The target is a Transposase MuDR plant domain-containing protein from Pooideae.

Target sequence: MEDQLEGEEKQWGYDSSDEDYSYDEDSDGHMVRRKSQYPRYNNDSEIPHFALTMVFRSKNQLVKALKKYGIVTKKSIVFLKSESNRVRAKCGWPGCPWLIYGAKTSRTSRFQIITFNDEHHCAQNRENRLVTAKVIAERYEHFILANPMWKIESMKATVLQDMFADVSTSKCKHAKKLVMDKLRAGMKNE

Starting minibinder sequence: NESEEEAEAREIRNMAIEHLMEEYSEASEDALYALEKLGNPELARAYANQMESILKQLREALSQ

Folding the sequences together gives this model.
Amino acid sequence: MEDQLEGEEKQWGYDSSDEDYSYDEDSDGHMVRRKSQYPRYNNDSEIPHFALTMVFRSKNQLVKALKKYGIVTKKSIVFLKSESNRVRAKCGWPGCPWLIYGAKTSRTSRFQIITFNDEHHCAQNRENRLVTAKVIAERYEHFILANPMWKIESMKATVLQDMFADVSTSKCKHAKKLVMDKLRAGMKNE
Amino acid sequence: NESEEEAEAREIRNMAIEHLMEEYSEASEDALYALEKLGNPELARAYANQMESILKQLREALSQ
Repeated sequence: MEDQLEGEEKQWGYDSSDEDYSYDEDSDGHMVRRKSQYPRYNNDSEIPHFALTMVFRSKNQLVKALKKYGIVTKKSIVFLKSESNRVRAKCGWPGCPWLIYGAKTSRTSRFQIITFNDEHHCAQNRENRLVTAKVIAERYEHFILANPMWKIESMKATVLQDMFADVSTSKCKHAKKLVMDKLRAGMKNE
Repeated sequence: NESEEEAEAREIRNMAIEHLMEEYSEASEDALYALEKLGNPELARAYANQMESILKQLREALSQ
């Protein structure tokens, strides 16, 4: 018979119900459900917090958390690997020791932090590749819609002030286009 | 014999060791690059400090 449905658990992570449990095998071979011993990532935190063994709902949640971390802390985080079963990232400042490795273990379908060095030896980096046109478009969507004549140089200055990032003219134009394309798509669906 | 918690911990430790060895190797290559191609001993020293930090984590993982 099966033990798949009983093992539902696949639930590790940030919910107090299914994701707080793991499965164990007792001396008789029976599967028993245990509360997870690993911390769960707090998806609602304004500043992402990471710790060894911390569990994420999915690869996507871990990747989004790392991108948010880099934007909020104004650090250039570079993804060295981003595969279905593992994510490897480090600070892009040369020689900075910050690094993180998350991966699926063989016993769960969830990502877990396997190694982590939380120490930075770097300045905040104005050249932050995580500040993409999409990020700018999402952050300033309301302002772009309300101020169609917003000049690119003013936009650059605002991004530098708000996000500590030097962004190109091309990136700013792309962000405005993304906002306007979204508006046009919504009008077609009327 | 081994509990599921013990098996999980062993798997995580082995994954950490493997990853830390890879990071150590890459940091050593970066230190050499900083010296040979960039002529920048201060940067090479930063990578050496990173190697020391990685080694400390590796020793902790190996002692489990």

All structures and binding effects described here are predicted by computation; none was measured in a laboratory.

Q: Would a binder with phenylalanine in place of Ala16 and tyrosine in place of Glu22 outcompete the starting design for the target?

A: No, it is predicted to lose badly, so the start remains the incumbent, the best design so far. In the binder's first helix, Ala16 grazes target Ile114 and Thr115, and Glu22 forms a salt bridge with target Lys81. The variant cannot be placed reliably on the target. Crowding by the large rings is a possible cause, but neither swap can be singled out.

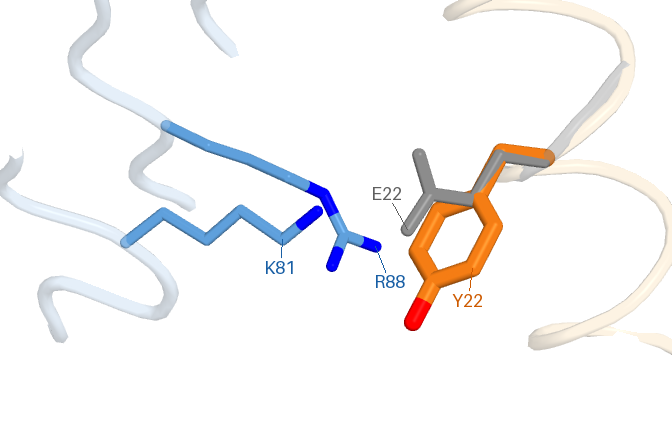
Tyrosine in place of Glu22, laid onto the earlier pose near target Lys81 and Arg88, with the old side chain gray, the new one orange and target residues blue. Dashes in these pictures mark polar contacts in a single prediction; the description keeps to bonds found in a majority of the models.

Q: Does glutamine in place of Glu22 impair binding to the target?

A: No, it improves predicted binding, and this variant becomes the incumbent. The salt bridge to target Lys81 gives way to packing against target Arg88, and binder Ala16 settles against target Ile114. A neutral side chain of similar length may let the helix sit more snugly on these strands.

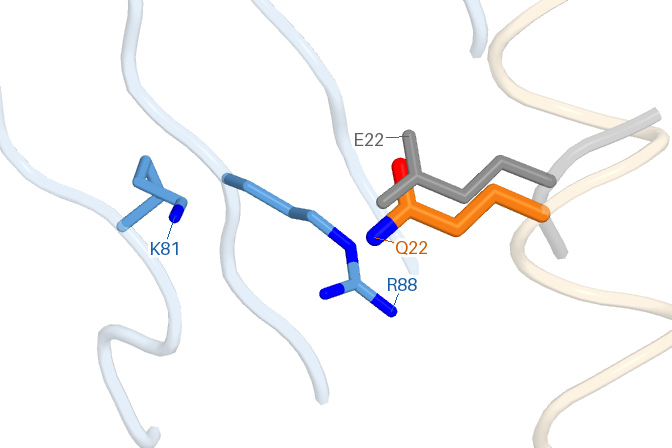
Glutamine in place of Glu22, with target Lys81 and Arg88.

Q: If glutamine in place of Ala7 and leucine in place of Gln57 were the only differences from the incumbent, would binding remain the same?

A: No, it is expected to increase, and both swaps are kept. In the second helix, position 57 trades a hydrogen bond to the backbone of target Phe116 for packing against target Asn117. Position 7 loses its faint contact with target Arg107. Binder Glu4 gains a salt bridge to that arginine, while binder Ala16 loses its packing. The credit belongs to the pair.

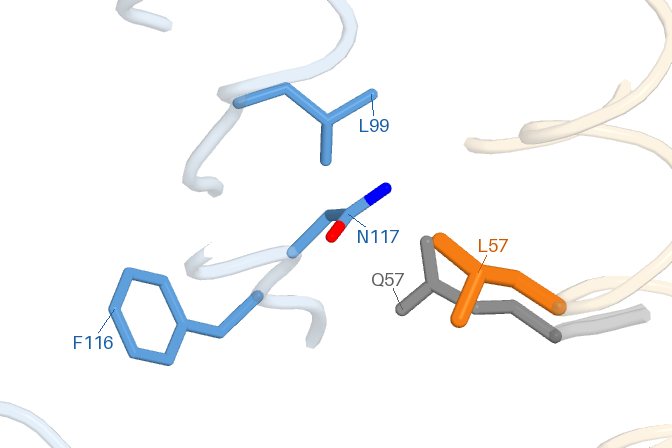
Leucine in place of Gln57, with target Leu99, Phe116 and Asn117.

Q: What happens to binding when the binder carries glutamine in place of Met15?

A: Binding is predicted to deteriorate, so methionine stays. Met15 rests on target Ile114, whereas glutamine only brushes it and target Tyr101 and Ala103. Binder Glu11 also loses some of its hold on target Thr105 and Ser106. A polar amide seems poorly suited to this largely nonpolar patch.

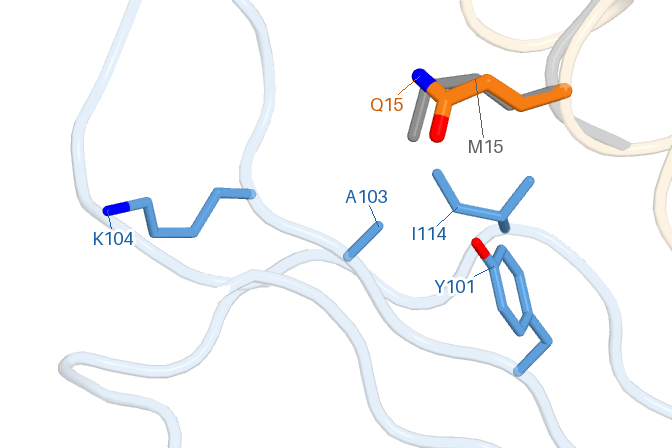
Glutamine in place of Met15, with target Tyr101, Ala103 and Ile114.

Q: Would threonine in place of Ser3, with alanine in place of Gln7, be considered an affinity-maturing change?

A: No, computed affinity stays flat, and the incumbent stands. Neither position holds a lasting contact with the target before or after, which fits the result.

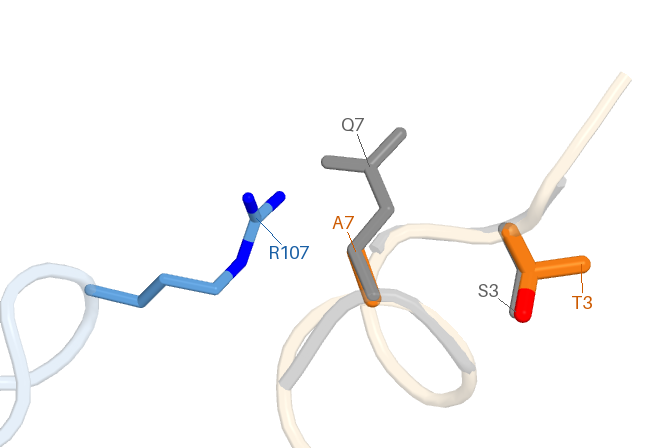
Alanine in place of Gln7 and threonine in place of Ser3, with target Arg107.

Q: Would a variant with aspartate in place of Met15 and methionine in place of Ala46 outcompete the incumbent?

A: No, it is predicted to lose by a wide margin and is dropped. Met15 lies against target Ile114, and Ala46 skims target Pro94 and Gly95; the variant has no dependable bound structure. A charge on the nonpolar patch is a likely cost, given how glutamine fared there, though added bulk at 46 could also contribute.

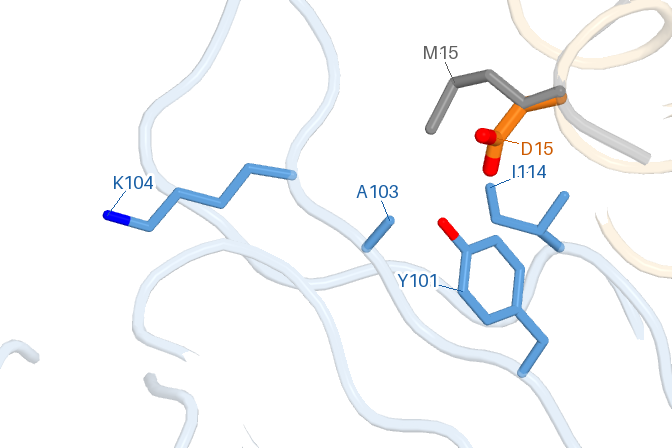
Aspartate in place of Met15, laid onto the earlier pose near target Tyr101, Ala103 and Ile114.

Q: Does asparagine in place of both Gln50 and Leu57 impair binding?

A: No, modelled binding is left intact, though with no gain the incumbent stays. Position 50 moves its hydrogen bond from the backbone of target Cys96 to that of Gly95 and leans on target Pro97, while position 57 lets go of target Asn117. Elsewhere, binder Glu23 exchanges its salt bridge to target Arg88 for a hydrogen bond to target Thr115. These and other shifts appear to cancel.

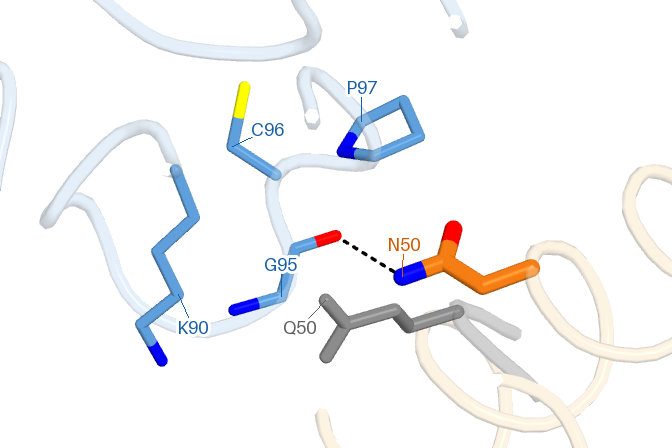
Asparagine in place of Gln50, with target Gly95, Cys96 and Pro97.

Q: If glycine in place of Tyr47 were the only difference from the incumbent, would binding remain the same?

A: No, it is expected to decrease, so tyrosine is retained. Its ring covers Pro94 and Gly95 in a target loop, and glycine has no side chain to do so. Binder Ala46 comes to rest on Pro94, but a methyl group is apparently too small to compensate.

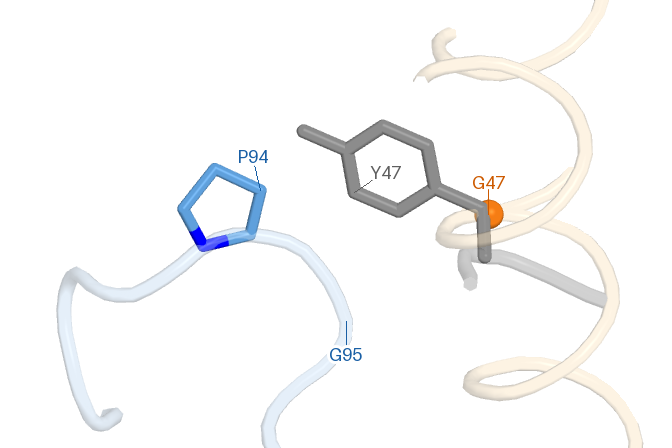
Glycine in place of Tyr47, with target Pro94 and Gly95.

Q: What happens to binding when the binder carries threonine in place of Leu32 and alanine in place of Arg45?

A: Predicted binding improves, and both swaps join the incumbent. Neither position steadily engages the target in either design, so the contacts do not explain the gain.

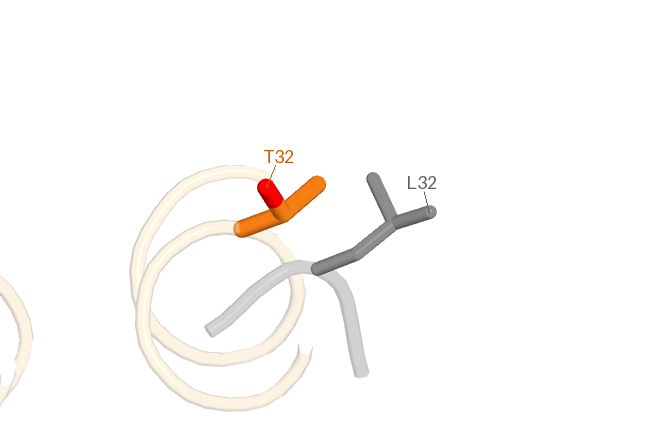
Threonine in place of Leu32, with no target residue near enough to draw.

Q: Would alanine in place of Gln7, with valine in place of Thr32, count as affinity maturation?

A: No, predicted affinity is about unchanged, and neither swap is kept. Both positions remain clear of the target. Alanine at 7 has now been tolerated in two steps, suggesting that the glutamine matters little.

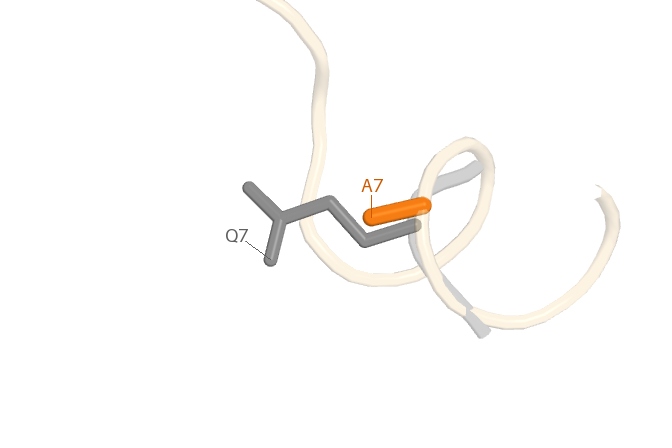
Alanine in place of Gln7, with no target residue near enough to draw.

Q: Would a variant with aspartate in place of Glu11 and glycine in place of Leu43 outcompete the incumbent?

A: No, it is expected to lose and is set aside. Glu11 lies against target Thr105 and hydrogen-bonds to both the backbone and side chain of target Ser106. Aspartate keeps the charge but, one carbon shorter, hardly reaches Ser106. Lost reach is a plausible cause, although glycine also removes a light contact with target Pro94 and may loosen the second helix.

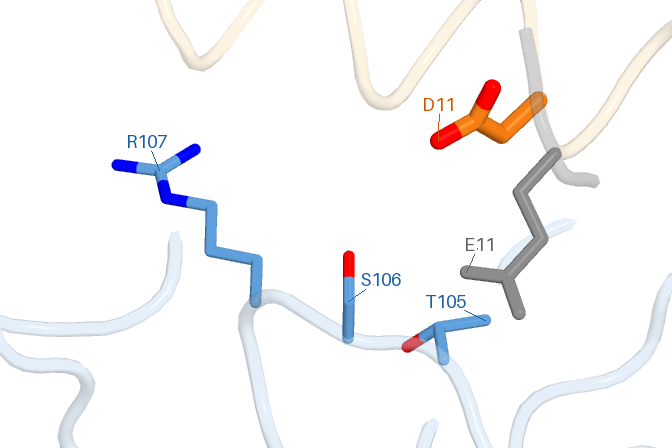
Aspartate in place of Glu11, with target Thr105, Ser106 and Arg107.

Q: Do asparagine in place of His19 and serine in place of Ala46 impair binding?

A: No, computed binding holds level, and the incumbent is unchanged. Like histidine, asparagine touches target Tyr101 and hydrogen-bonds to target Thr115, which may be why losing the contact with target Arg88 is tolerated. Serine, like alanine, only skims target Pro94 and Gly95.

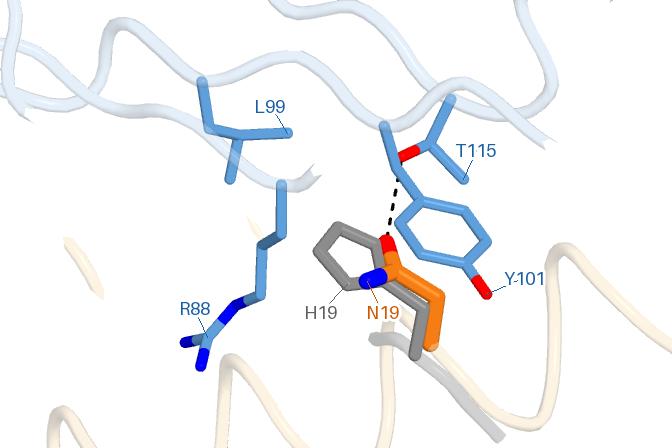
Asparagine in place of His19, with target Arg88, Tyr101 and Thr115.

Q: If glutamine in place of Ser53 were the only difference from the incumbent, would binding remain the same?

A: No, it is predicted to fall, so serine stays. Serine sits lightly by target Pro97 and Asn117. Glutamine presses on Pro97, and binder Asn49 gains a hydrogen bond to target His121, but binder Gln50 loses its bond to the backbone of target Cys96. The longer side chain may disturb a more valuable neighbouring contact.

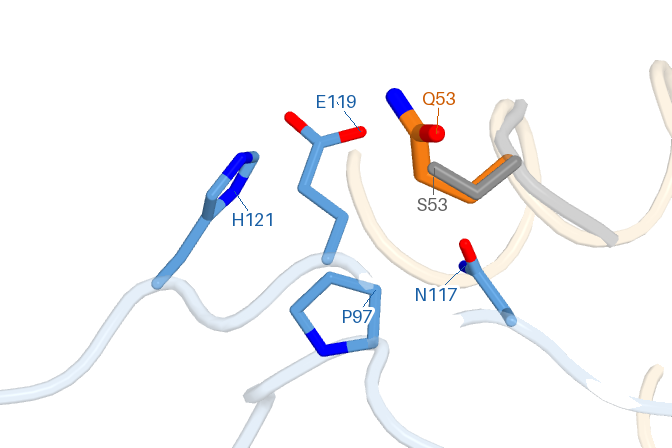
Glutamine in place of Ser53, with target Pro97, Asn117 and His121.

Q: What happens to binding when the binder carries lysine in place of Glu11 and glutamate in place of Ser25?

A: Modelled binding weakens, and the pair is dropped. Lysine makes neither hydrogen bond to target Ser106 and scarcely meets target Thr105. Binder Glu8 also loses its hydrogen bond to target Tyr38 and its salt bridge to target Arg107. Position 25 stays off the target, so suspicion falls on the positive charge near Arg107, though this step does not isolate it.

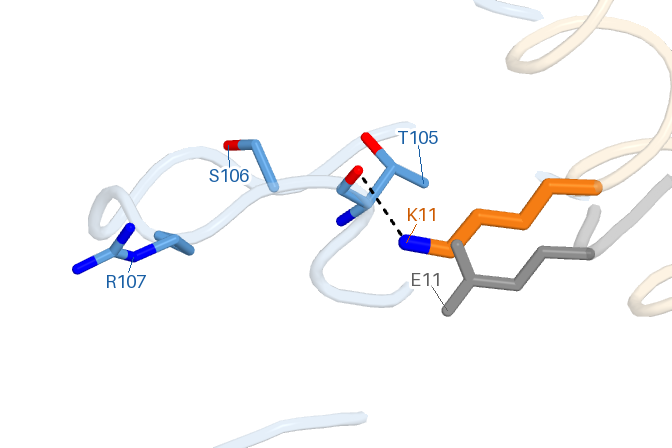
Lysine in place of Glu11, with target Thr105, Ser106 and Arg107.

Q: Would valine in place of Leu20, with arginine in place of Gln22, be an affinity-maturing change?

A: No, it erodes predicted affinity, and the incumbent stands. The shorter valine gives up most of leucine's contact with target Thr115. Arginine still lies against target Arg88 but brings a positive charge close to it and to target Arg86. Repulsion, lost packing or both could be responsible.

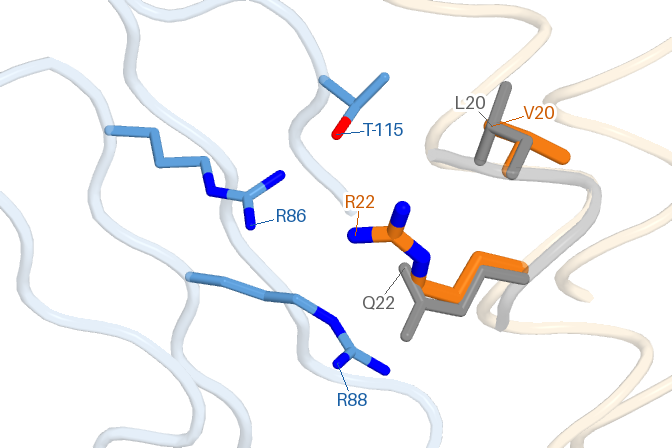
Arginine in place of Gln22 and valine in place of Leu20, with target Arg86, Arg88 and Thr115.

Q: Would a variant with aspartate in place of Gln22 and tryptophan in place of Leu43 outcompete the incumbent?

A: Plausibly not; they are predicted to be evenly matched, and the incumbent is kept. Tryptophan makes fuller contact with target Pro94 than leucine does. Aspartate forms a salt bridge to target Arg88, but binder Glu23 and Glu26 lose theirs, so the new bridge seems merely to replace existing ones.

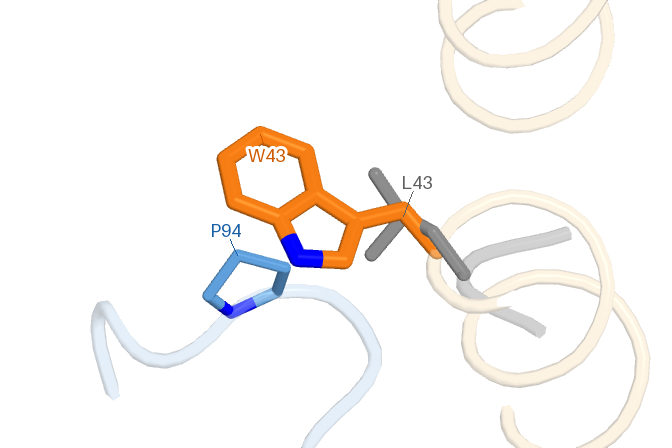
Tryptophan in place of Leu43, with target Pro94.

Q: Do methionine in place of Glu23 and phenylalanine in place of Leu43 impair binding?

A: Yes, predicted binding is impaired, and neither is adopted. Methionine nestles among target Leu80, Lys90 and Leu99 but cannot keep the salt bridge to target Arg88, and binder Glu26 loses its bridge too. Position 43 leaves target Pro94 for target Leu130 and Met163. The new nonpolar contacts may not repay the lost charge pairing, though the two swaps' effects cannot be separated.

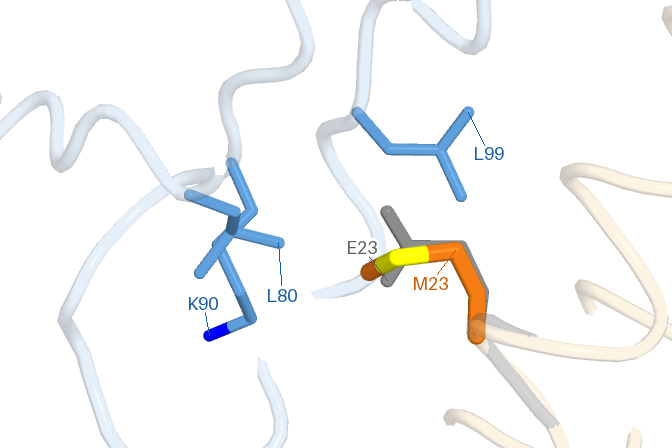
Methionine in place of Glu23, with the old binder laid onto the new pose near target Leu80, Lys90 and Leu99.

The best design overall carries glutamine in place of both Ala7 and Glu22, threonine in place of Leu32, alanine in place of Arg45 and leucine in place of Gln57. It is predicted to bind far better than the start, and its interface is modelled with confidence.

Final sequence: NESEEEQEAREIRNMAIEHLMQEYSEASEDATYALEKLGNPELAAAYANQMESILKLLREALSQ

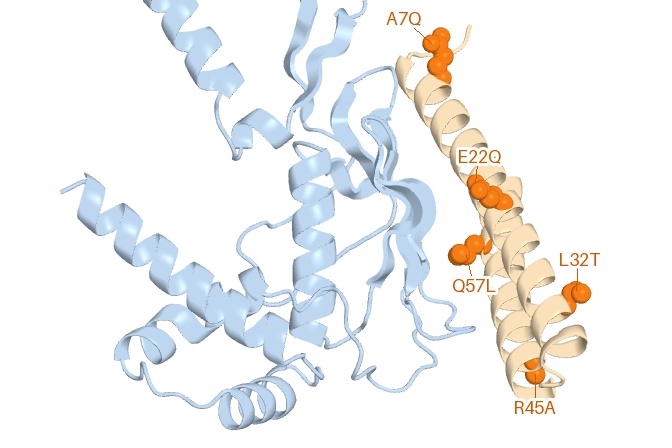
The final complex, with the target pale blue, the binder pale orange and side chains that differ from the start as orange spheres.

The predictions favor a binder with nonpolar anchors flanked by acidic and polar side chains. Single swaps give the clearest support: methionine at 15 against target Ile114, tyrosine at 47 over target Pro94 and Gly95, neutral glutamine at 22 beside target Arg88, and a small residue at 53 that leaves binder Gln50 bonded to the target backbone.

With less certainty, paired swaps favor glutamate at 11 to reach target Ser106, leucine at 20 against target Thr115, and glutamate at 23 to pair with target Arg88. In the final model, binder Glu26 also pairs with Arg88, and binder Glu4 and Glu8 with target Arg107. Positions 19 and 50 appear to accept asparagine, which preserves a hydrogen bond at each.

The predictions discourage polar or charged residues at 15, glycine at 47 and glutamine at 53. More tentatively, they disfavor aspartate at 11, positive charge at 11 or 22 near the target's arginines, and aromatic rings at 16 and 22 together.